Researcher: The target is a CHY zinc finger from Corynebacterium: MAPAPSPRPAIHGVDVDPYGRCCHYRSSVDVIANRCATCNAWWACYQCHEQCADHPFGTVSVDADNTILCGVCGITMGYVLYARTHSCPHCGHGFNPGCALHKELYFHT

The starting design is an 83-residue minibinder: SFLREVEADLFIYKNVFDWYVKDPEILRRAERILEETRRLLEEYERFLRRGGAGDRRLIEEYRRRLKALLRRLYERAEKYAGQ

Predicted structure:
Amino acid sequence: MAPAPSPRPAIHGVDVDPYGRCCHYRSSVDVIANRCATCNAWWACYQCHEQCADHPFGTVSVDADNTILCGVCGITMGYVLYARTHSCPHCGHGFNPGCALHKELYFHT
Amino acid sequence: SFLREVEADLFIYKNVFDWYVKDPEILRRAERILEETRRLLEEYERFLRRGGAGDRRLIEEYRRRLKALLRRLYERAEKYAGQ
Repeated sequence: MAPAPSPRPAIHGVDVDPYGRCCHYRSSVDVIANRCATCNAWWACYQCHEQCADHPFGTVSVDADNTILCGVCGITMGYVLYARTHSCPHCGHGFNPGCALHKELYFHT
Repeated sequence: SFLREVEADLFIYKNVFDWYVKDPEILRRAERILEETRRLLEEYERFLRRGGAGDRRLIEEYRRRLKALLRRLYERAEKYAGQ
């Protein structure tokens, strides 16, 4: 079966650029987005969700698939793979290691 | 599992310190805490392999000690938190 082109999922937030970097985190490596279980949307950072959404961030299970999105190439991954890498496993673009420090904001066990 | 979560946390903290900490003395201090945490994790793993899984009080003591070290690592890393 031939692969079909897929656009990168939309990344929500304040002043989000083509790589998913919001006004709060704009370094070359601030390219990941997290999925909110409540609205099922990708968010550039926690503060973006607090500013824009009308609900608390819906955490996802650390065991769930497709909970972290690379804003550069559009692939998704789960927490377990994300927590073991410092760059996108598909395109190689670096990830801000400080974003993983916010595990409890985005994930539950 | 708890063991896998601790391993993931140690990888995360090491990456954060390696990326952000430029002062070698500050980095060495953080690395000592990482090493202490890894040694305790290995001790806990050995305890479990030796049949310690039924000793709830000692399991909770190992977990408490590991969580305390992880909190110390977080306190050193939190100013570097990102998205």

Where do they meet?

Modeller: Every structure and binding outcome here is computed, not measured. The binder's first helix lies against target residues Ala83 to His86 and Asn96 to Leu101. Its third helix also reaches target Leu101, and its tail sits among target Tyr25, Asp30, Ile32, Cys45 and Cys99.

Researcher: In helix 1, binder Tyr13 touches target Leu101, and binder Trp19 touches target Val29 and Pro97. Following p.Tyr13His + p.Trp19Tyr, how does binding compare with the start?

Modeller: It is predicted to be better, so this becomes the running best. His13 keeps target Leu101, while Tyr19 keeps only target Pro97. Binder Asn15 and Tyr20 now also touch that proline, and binder Ile12 reaches the leucine. Smaller rings may let the helix settle closer, though neither edit can be credited alone.

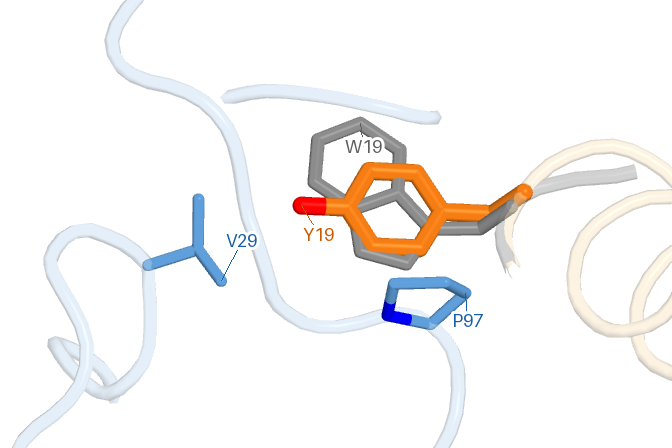
Binder p.Trp19Tyr beside target Val29 and Pro97, with the old side chain gray, the new one orange and target residues blue. Only one of the repeated predictions is pictured each time, with dashes for its possible hydrogen bonds; the text follows the consensus of the predictions, so the two can differ.

Researcher: Binder Asn15 hydrogen-bonds to target His86 and touches Pro97, while Ala81, in the binder's tail, rests against target Leu101 and His102. Does p.Asn15Ala + p.Ala81Asn make a weaker binder?

Modeller: Yes, weaker by prediction, so both edits are dropped. No reliable bound arrangement emerges. Losing a hydrogen bond could be responsible, as could crowding a polar group against the target's leucine.

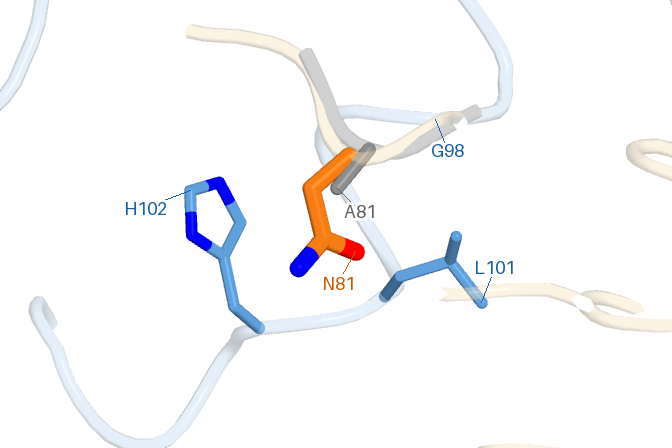
Binder p.Ala81Asn with target Gly98, Leu101 and His102.

Researcher: Binder Phe11, in helix 1, lies along target Ala83 to His86. The backbone of binder Gly82 hydrogen-bonds to target Tyr25, Gly98 and His102. Does p.Phe11Glu + p.Gly82Lys make a better binder?

Modeller: No, a worse one is predicted, and the running best stands. Its placement is uncertain, but a long lysine may fit poorly where glycine brings the backbone close, and the glutamate may also contribute.

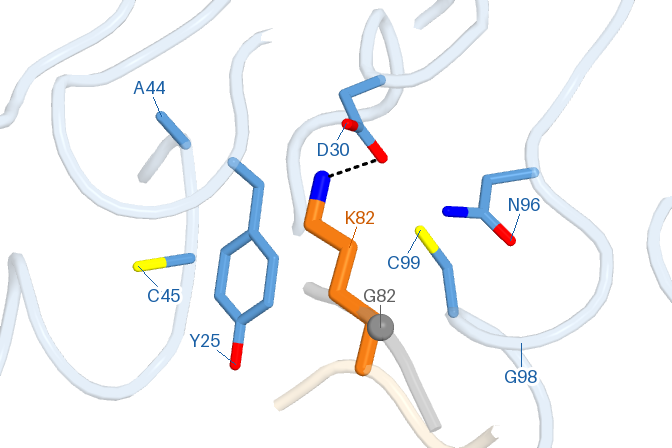
Binder p.Gly82Lys among target residues including Tyr25, Gly98 and Cys99.

Researcher: Binder Tyr20, in helix 1, hydrogen-bonds to target Asn96 and leans on Pro97. Is the p.Tyr20Thr design stronger or weaker than the running best?

Modeller: Far weaker in the prediction, so Tyr20 stays. There is no dependable structure, but threonine is probably too short to put its hydroxyl in the same place, and it has no ring to cover the proline.

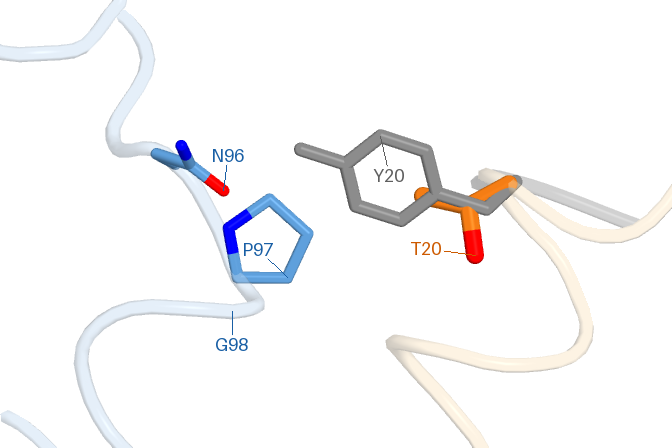
Binder p.Tyr20Thr beside target Asn96, Pro97 and Gly98.

Researcher: Binder Tyr74, in helix 3, touches target Leu101. Which better describes p.Tyr74Asp: stronger than the running best, or weaker?

Modeller: Neither; predicted binding is about equivalent, and the edit is not kept. Asp74 makes no lasting target contact, and binder Gln83 loses its packing against target Ile32 and Cys45. The tyrosine seems dispensable, perhaps because several other binder residues cover the same leucine.

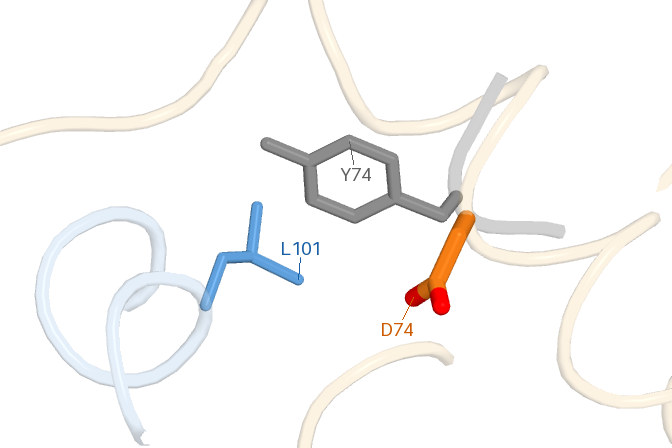
Binder p.Tyr74Asp with target Leu101.

Researcher: Binder Arg4, in helix 1, sits near the like charge of target Arg84, which binder Phe11 also touches. Following p.Arg4Leu + p.Phe11Lys, how does binding compare?

Modeller: It is computed to be far worse, so neither edit stays. The binder cannot be placed with confidence. Any relief from charge repulsion is apparently outweighed, possibly by losing the ring's packing.

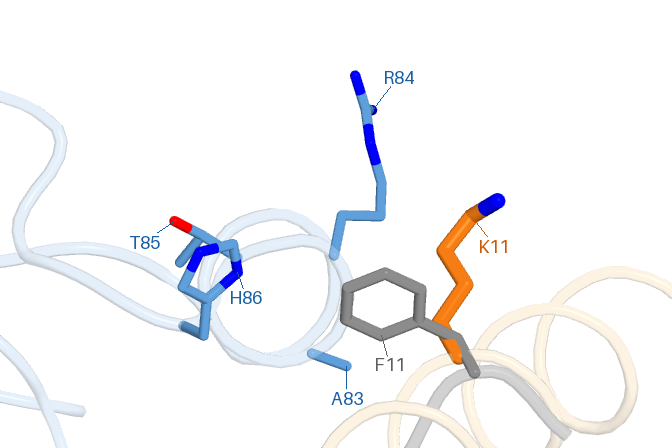
Binder p.Phe11Lys alongside target Ala83 to His86.

Researcher: At those same binder positions, facing the target's Arg84 region, does p.Arg4Leu + p.Phe11Leu make a weaker binder?

Modeller: Yes, much weaker as modelled, and it is discarded. The contacts are again unresolved. Keeping position 11 hydrophobic is not enough here, but both designs share p.Arg4Leu, so the blame cannot be assigned to either position.

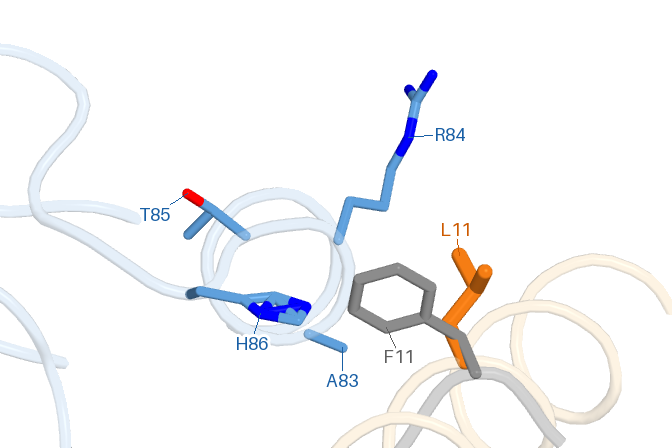
Binder p.Phe11Leu alongside target Ala83 to His86.

Researcher: Binder Tyr19 rests on target Pro97. Does p.Tyr19Phe make a better binder?

Modeller: No, predicted binding is about the same, and Tyr19 remains. Phenylalanine meets the same proline, suggesting that the ring does the work and the hydroxyl adds little.

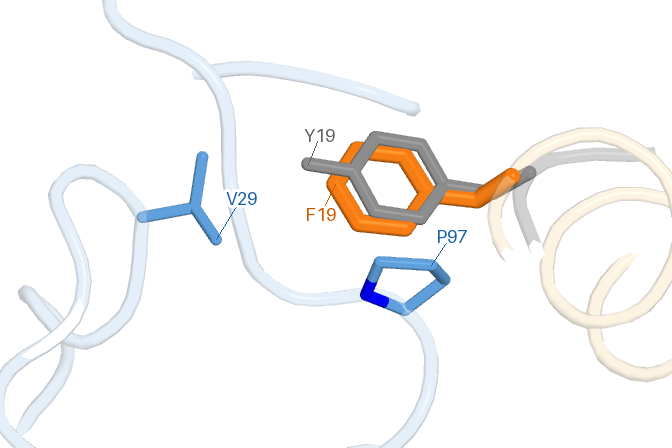
Binder p.Tyr19Phe with target Val29 and Pro97.

Researcher: Binder Asn15 hydrogen-bonds to target His86. The binder's terminal Gln83 nestles against target Tyr25 and Cys99, among others, and hydrogen-bonds to the target backbone at Asp30, Ile32, Ala44 and Tyr46. Is p.Asn15Gly + p.Gln83Tyr stronger or weaker than the running best?

Modeller: Far weaker by prediction, so it is set aside. No trustworthy complex results. A bulky tyrosine probably cannot reproduce the glutamine amide's hydrogen bonds, and glycine tends to loosen helices, so either edit could hurt.

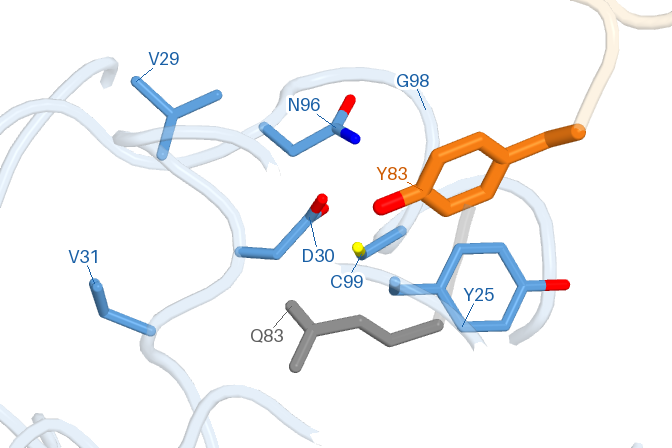
Binder p.Gln83Tyr, overlaid on the earlier design's pose, near target Tyr25, Asp30 and Cys99.

Researcher: Binder Val16, in helix 1, touches target Pro97 and Leu101. Which better describes p.Val16Phe: a stronger binder or a weaker one?

Modeller: A much weaker one is predicted, and Val16 stays. The new contacts are unclear, but the large ring probably overfills a space suited to valine and pushes the helix away.

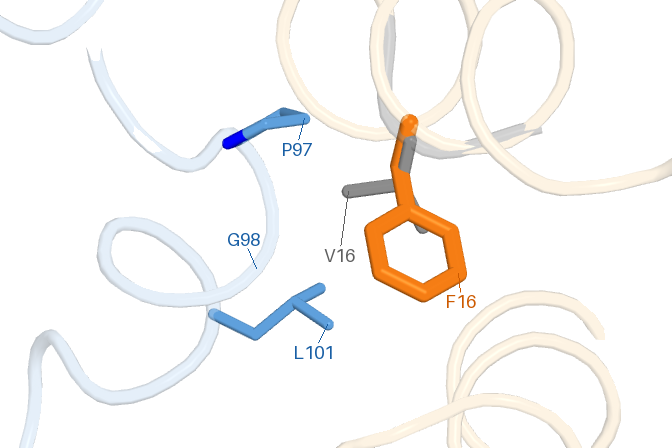
Binder p.Val16Phe, overlaid on the earlier design's pose, with target Pro97, Gly98 and Leu101.

Researcher: Binder Ala8, in helix 1, only grazes target Tyr79 and Ala83, and binder Leu48, in helix 2, has no consistent target contact. Following p.Ala8Asp + p.Leu48Arg, how does binding compare?

Modeller: It is predicted to be better, and both edits carry forward. Asp8 forms a salt bridge with target Arg84, Arg48 stays off the interface, and binder Asn15 loses touch with target Pro97. The new charge pair is a plausible cause, although the edits are not separated.

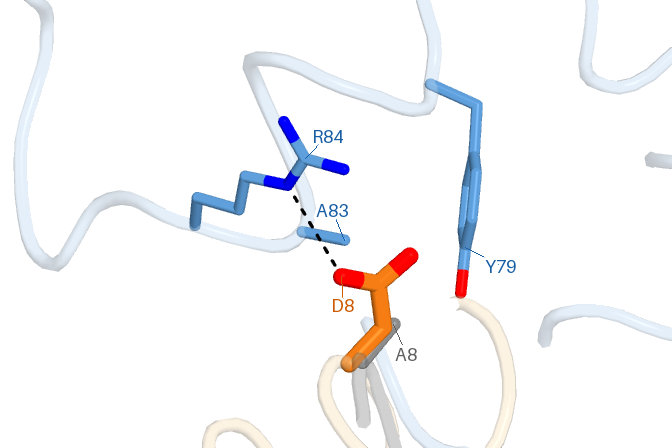
Binder p.Ala8Asp with target Tyr79, Ala83 and Arg84.

Researcher: Binder Gly82 uses its backbone to hydrogen-bond to target Tyr25, Gly98 and His102. Does p.Gly82Leu make a weaker binder?

Modeller: Yes, weaker as computed, so glycine remains. Leucine touches target Tyr25, Asn96, Gly98 and Cys99, but keeps only the hydrogen bond to Gly98. Binder Gln83 trades its packing against target Tyr25 for a backbone hydrogen bond. A side chain here seems to shift the tail, which would also fit the earlier lysine design.

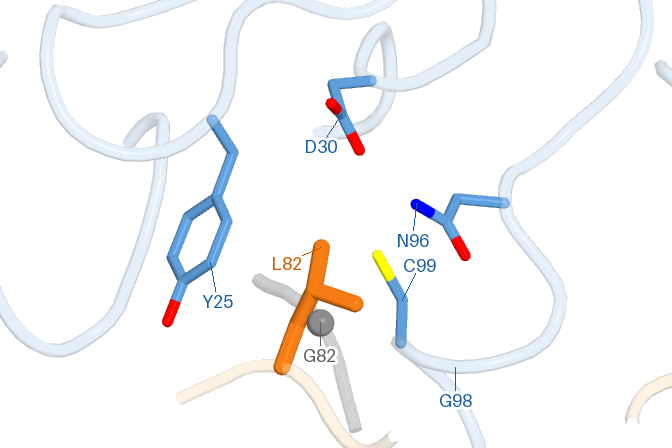
Binder p.Gly82Leu among target Tyr25, Asp30, Asn96, Gly98 and Cys99.

Researcher: Binder Phe11 still covers target Ala83 to His86. Does p.Phe11Arg make a better binder?

Modeller: Yes, the prediction says it does, and it becomes the running best. Arg11 hydrogen-bonds to the backbone of target Ala83. Binder Asp8 leaves target Arg84 for a hydrogen bond with target Tyr79 and a salt bridge with target Lys103, and binder Arg4 no longer sits close to Arg84. This polar network may more than repay the lost ring. The earlier glutamate, lysine and leucine lack arginine's broad hydrogen-bonding tip, but they also come with second edits and without Asp8, so the comparison is imperfect.

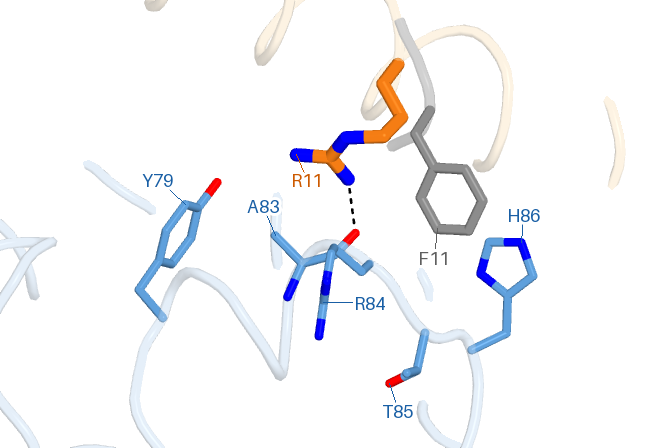
Binder p.Phe11Arg with target Tyr79 and Ala83 to His86.

Researcher: Binder Tyr19 has its ring against target Pro97. Is p.Tyr19Glu stronger or weaker than the running best?

Modeller: Far weaker as modelled, so Tyr19 is retained. No convincing binding mode appears. Tryptophan, tyrosine and phenylalanine all offer the proline an aromatic face, which a flexible, charged glutamate presumably cannot replace.

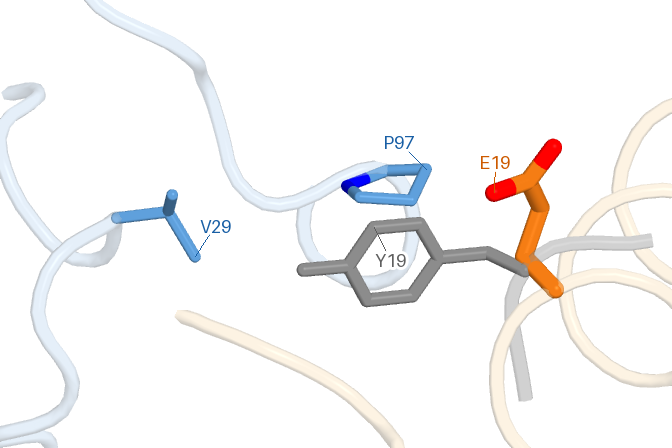
Binder p.Tyr19Glu beside target Val29 and Pro97.

Researcher: Binder Asp9, in helix 1, forms a salt bridge with target Lys103. Which better describes p.Asp9Lys: stronger than the running best, or weaker?

Modeller: Stronger by prediction, and the edit is kept. Lys9 pairs with target Glu104, while binder Glu5 picks up target Lys103. Binder Arg11 gains a hydrogen bond to target Tyr79, and binder Gln83 one to the backbone of target Val31. The reversal probably helps by giving both neighbouring target charges a partner.

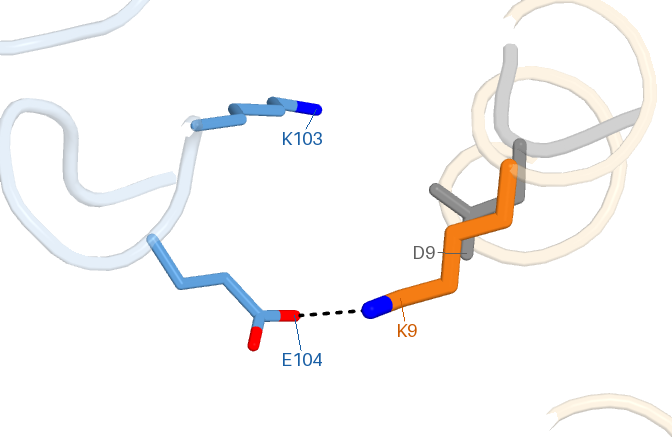
Binder p.Asp9Lys with target Lys103 and Glu104.

Researcher: Binder Lys9 now pairs with target Glu104, and binder Ile12, a turn along, touches target Ala100 and Leu101. Following p.Lys9Gln + p.Ile12Leu, how does binding compare?

Modeller: It is predicted to be far worse, so both edits are dropped. Gln9 loses the salt bridge and merely brushes target Lys103. Leu12 keeps target Ala100 but loses Leu101, which binder Tyr74 and Ala77 also release, and binder Arg11 loses its bond to target Tyr79. Hydrogen bonds gained from binder Asn15 and Gln83 to target His86 and Tyr46, respectively, apparently do not compensate. Lost charge pairing and altered side-chain branching could each contribute.

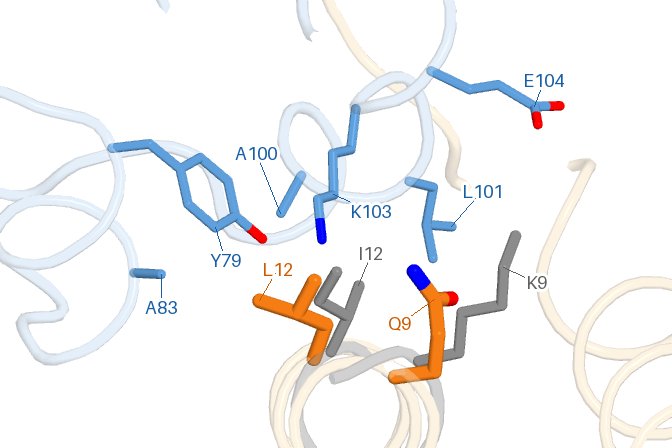
Binder p.Lys9Gln + p.Ile12Leu near target Ala100, Leu101, Lys103 and Glu104.

Researcher: Which design is best overall?

Modeller: The one carrying p.Ala8Asp + p.Asp9Lys + p.Phe11Arg + p.Tyr13His + p.Trp19Tyr + p.Leu48Arg. It is predicted to bind far better than the start, with a confidently modelled interface.

Its sequence is: SFLREVEDKLRIHKNVFDYYVKDPEILRRAERILEETRRLLEEYERFRRRGGAGDRRLIEEYRRRLKALLRRLYERAEKYAGQ

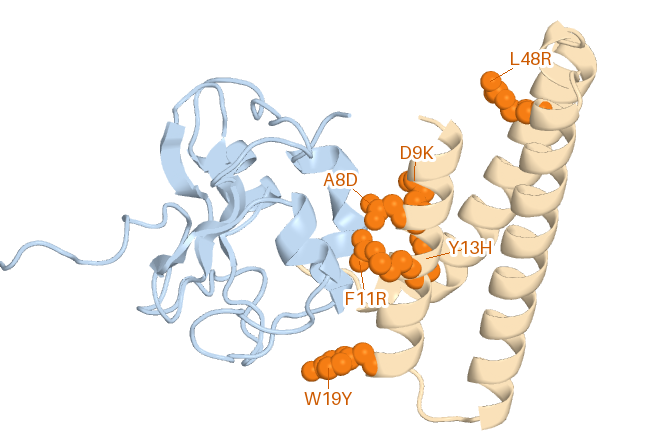
The whole final complex, with the target pale blue, the binder pale orange and side chains that differ from the start as orange spheres.

Researcher: What does this target want from a binder?

Modeller: The predictions favor a closely fitted nonpolar surface over target Pro97, Ala100 and Leu101. On the binder, that means isoleucine at 12, a compact valine at 16, an aromatic ring at 19, and Tyr20 reaching target Asn96. Binder Tyr74 appears to matter less.

Beside that patch, they favor matched polar partners: binder Glu5 and Asp8 for target Lys103, binder Lys9 for target Glu104, and binder Arg11 for target Tyr79 and the Ala83 backbone. In the binder's tail, they favor Gly82 and Gln83, which hydrogen-bond closely with the target's main chain.

They disfavor bulk at binder positions 16 and 82, an acid at 19 and a short side chain at 20. Replacing binder Arg4, Ile12, Asn15, Ala81 or Gln83 also looks risky, though that evidence comes only from paired edits.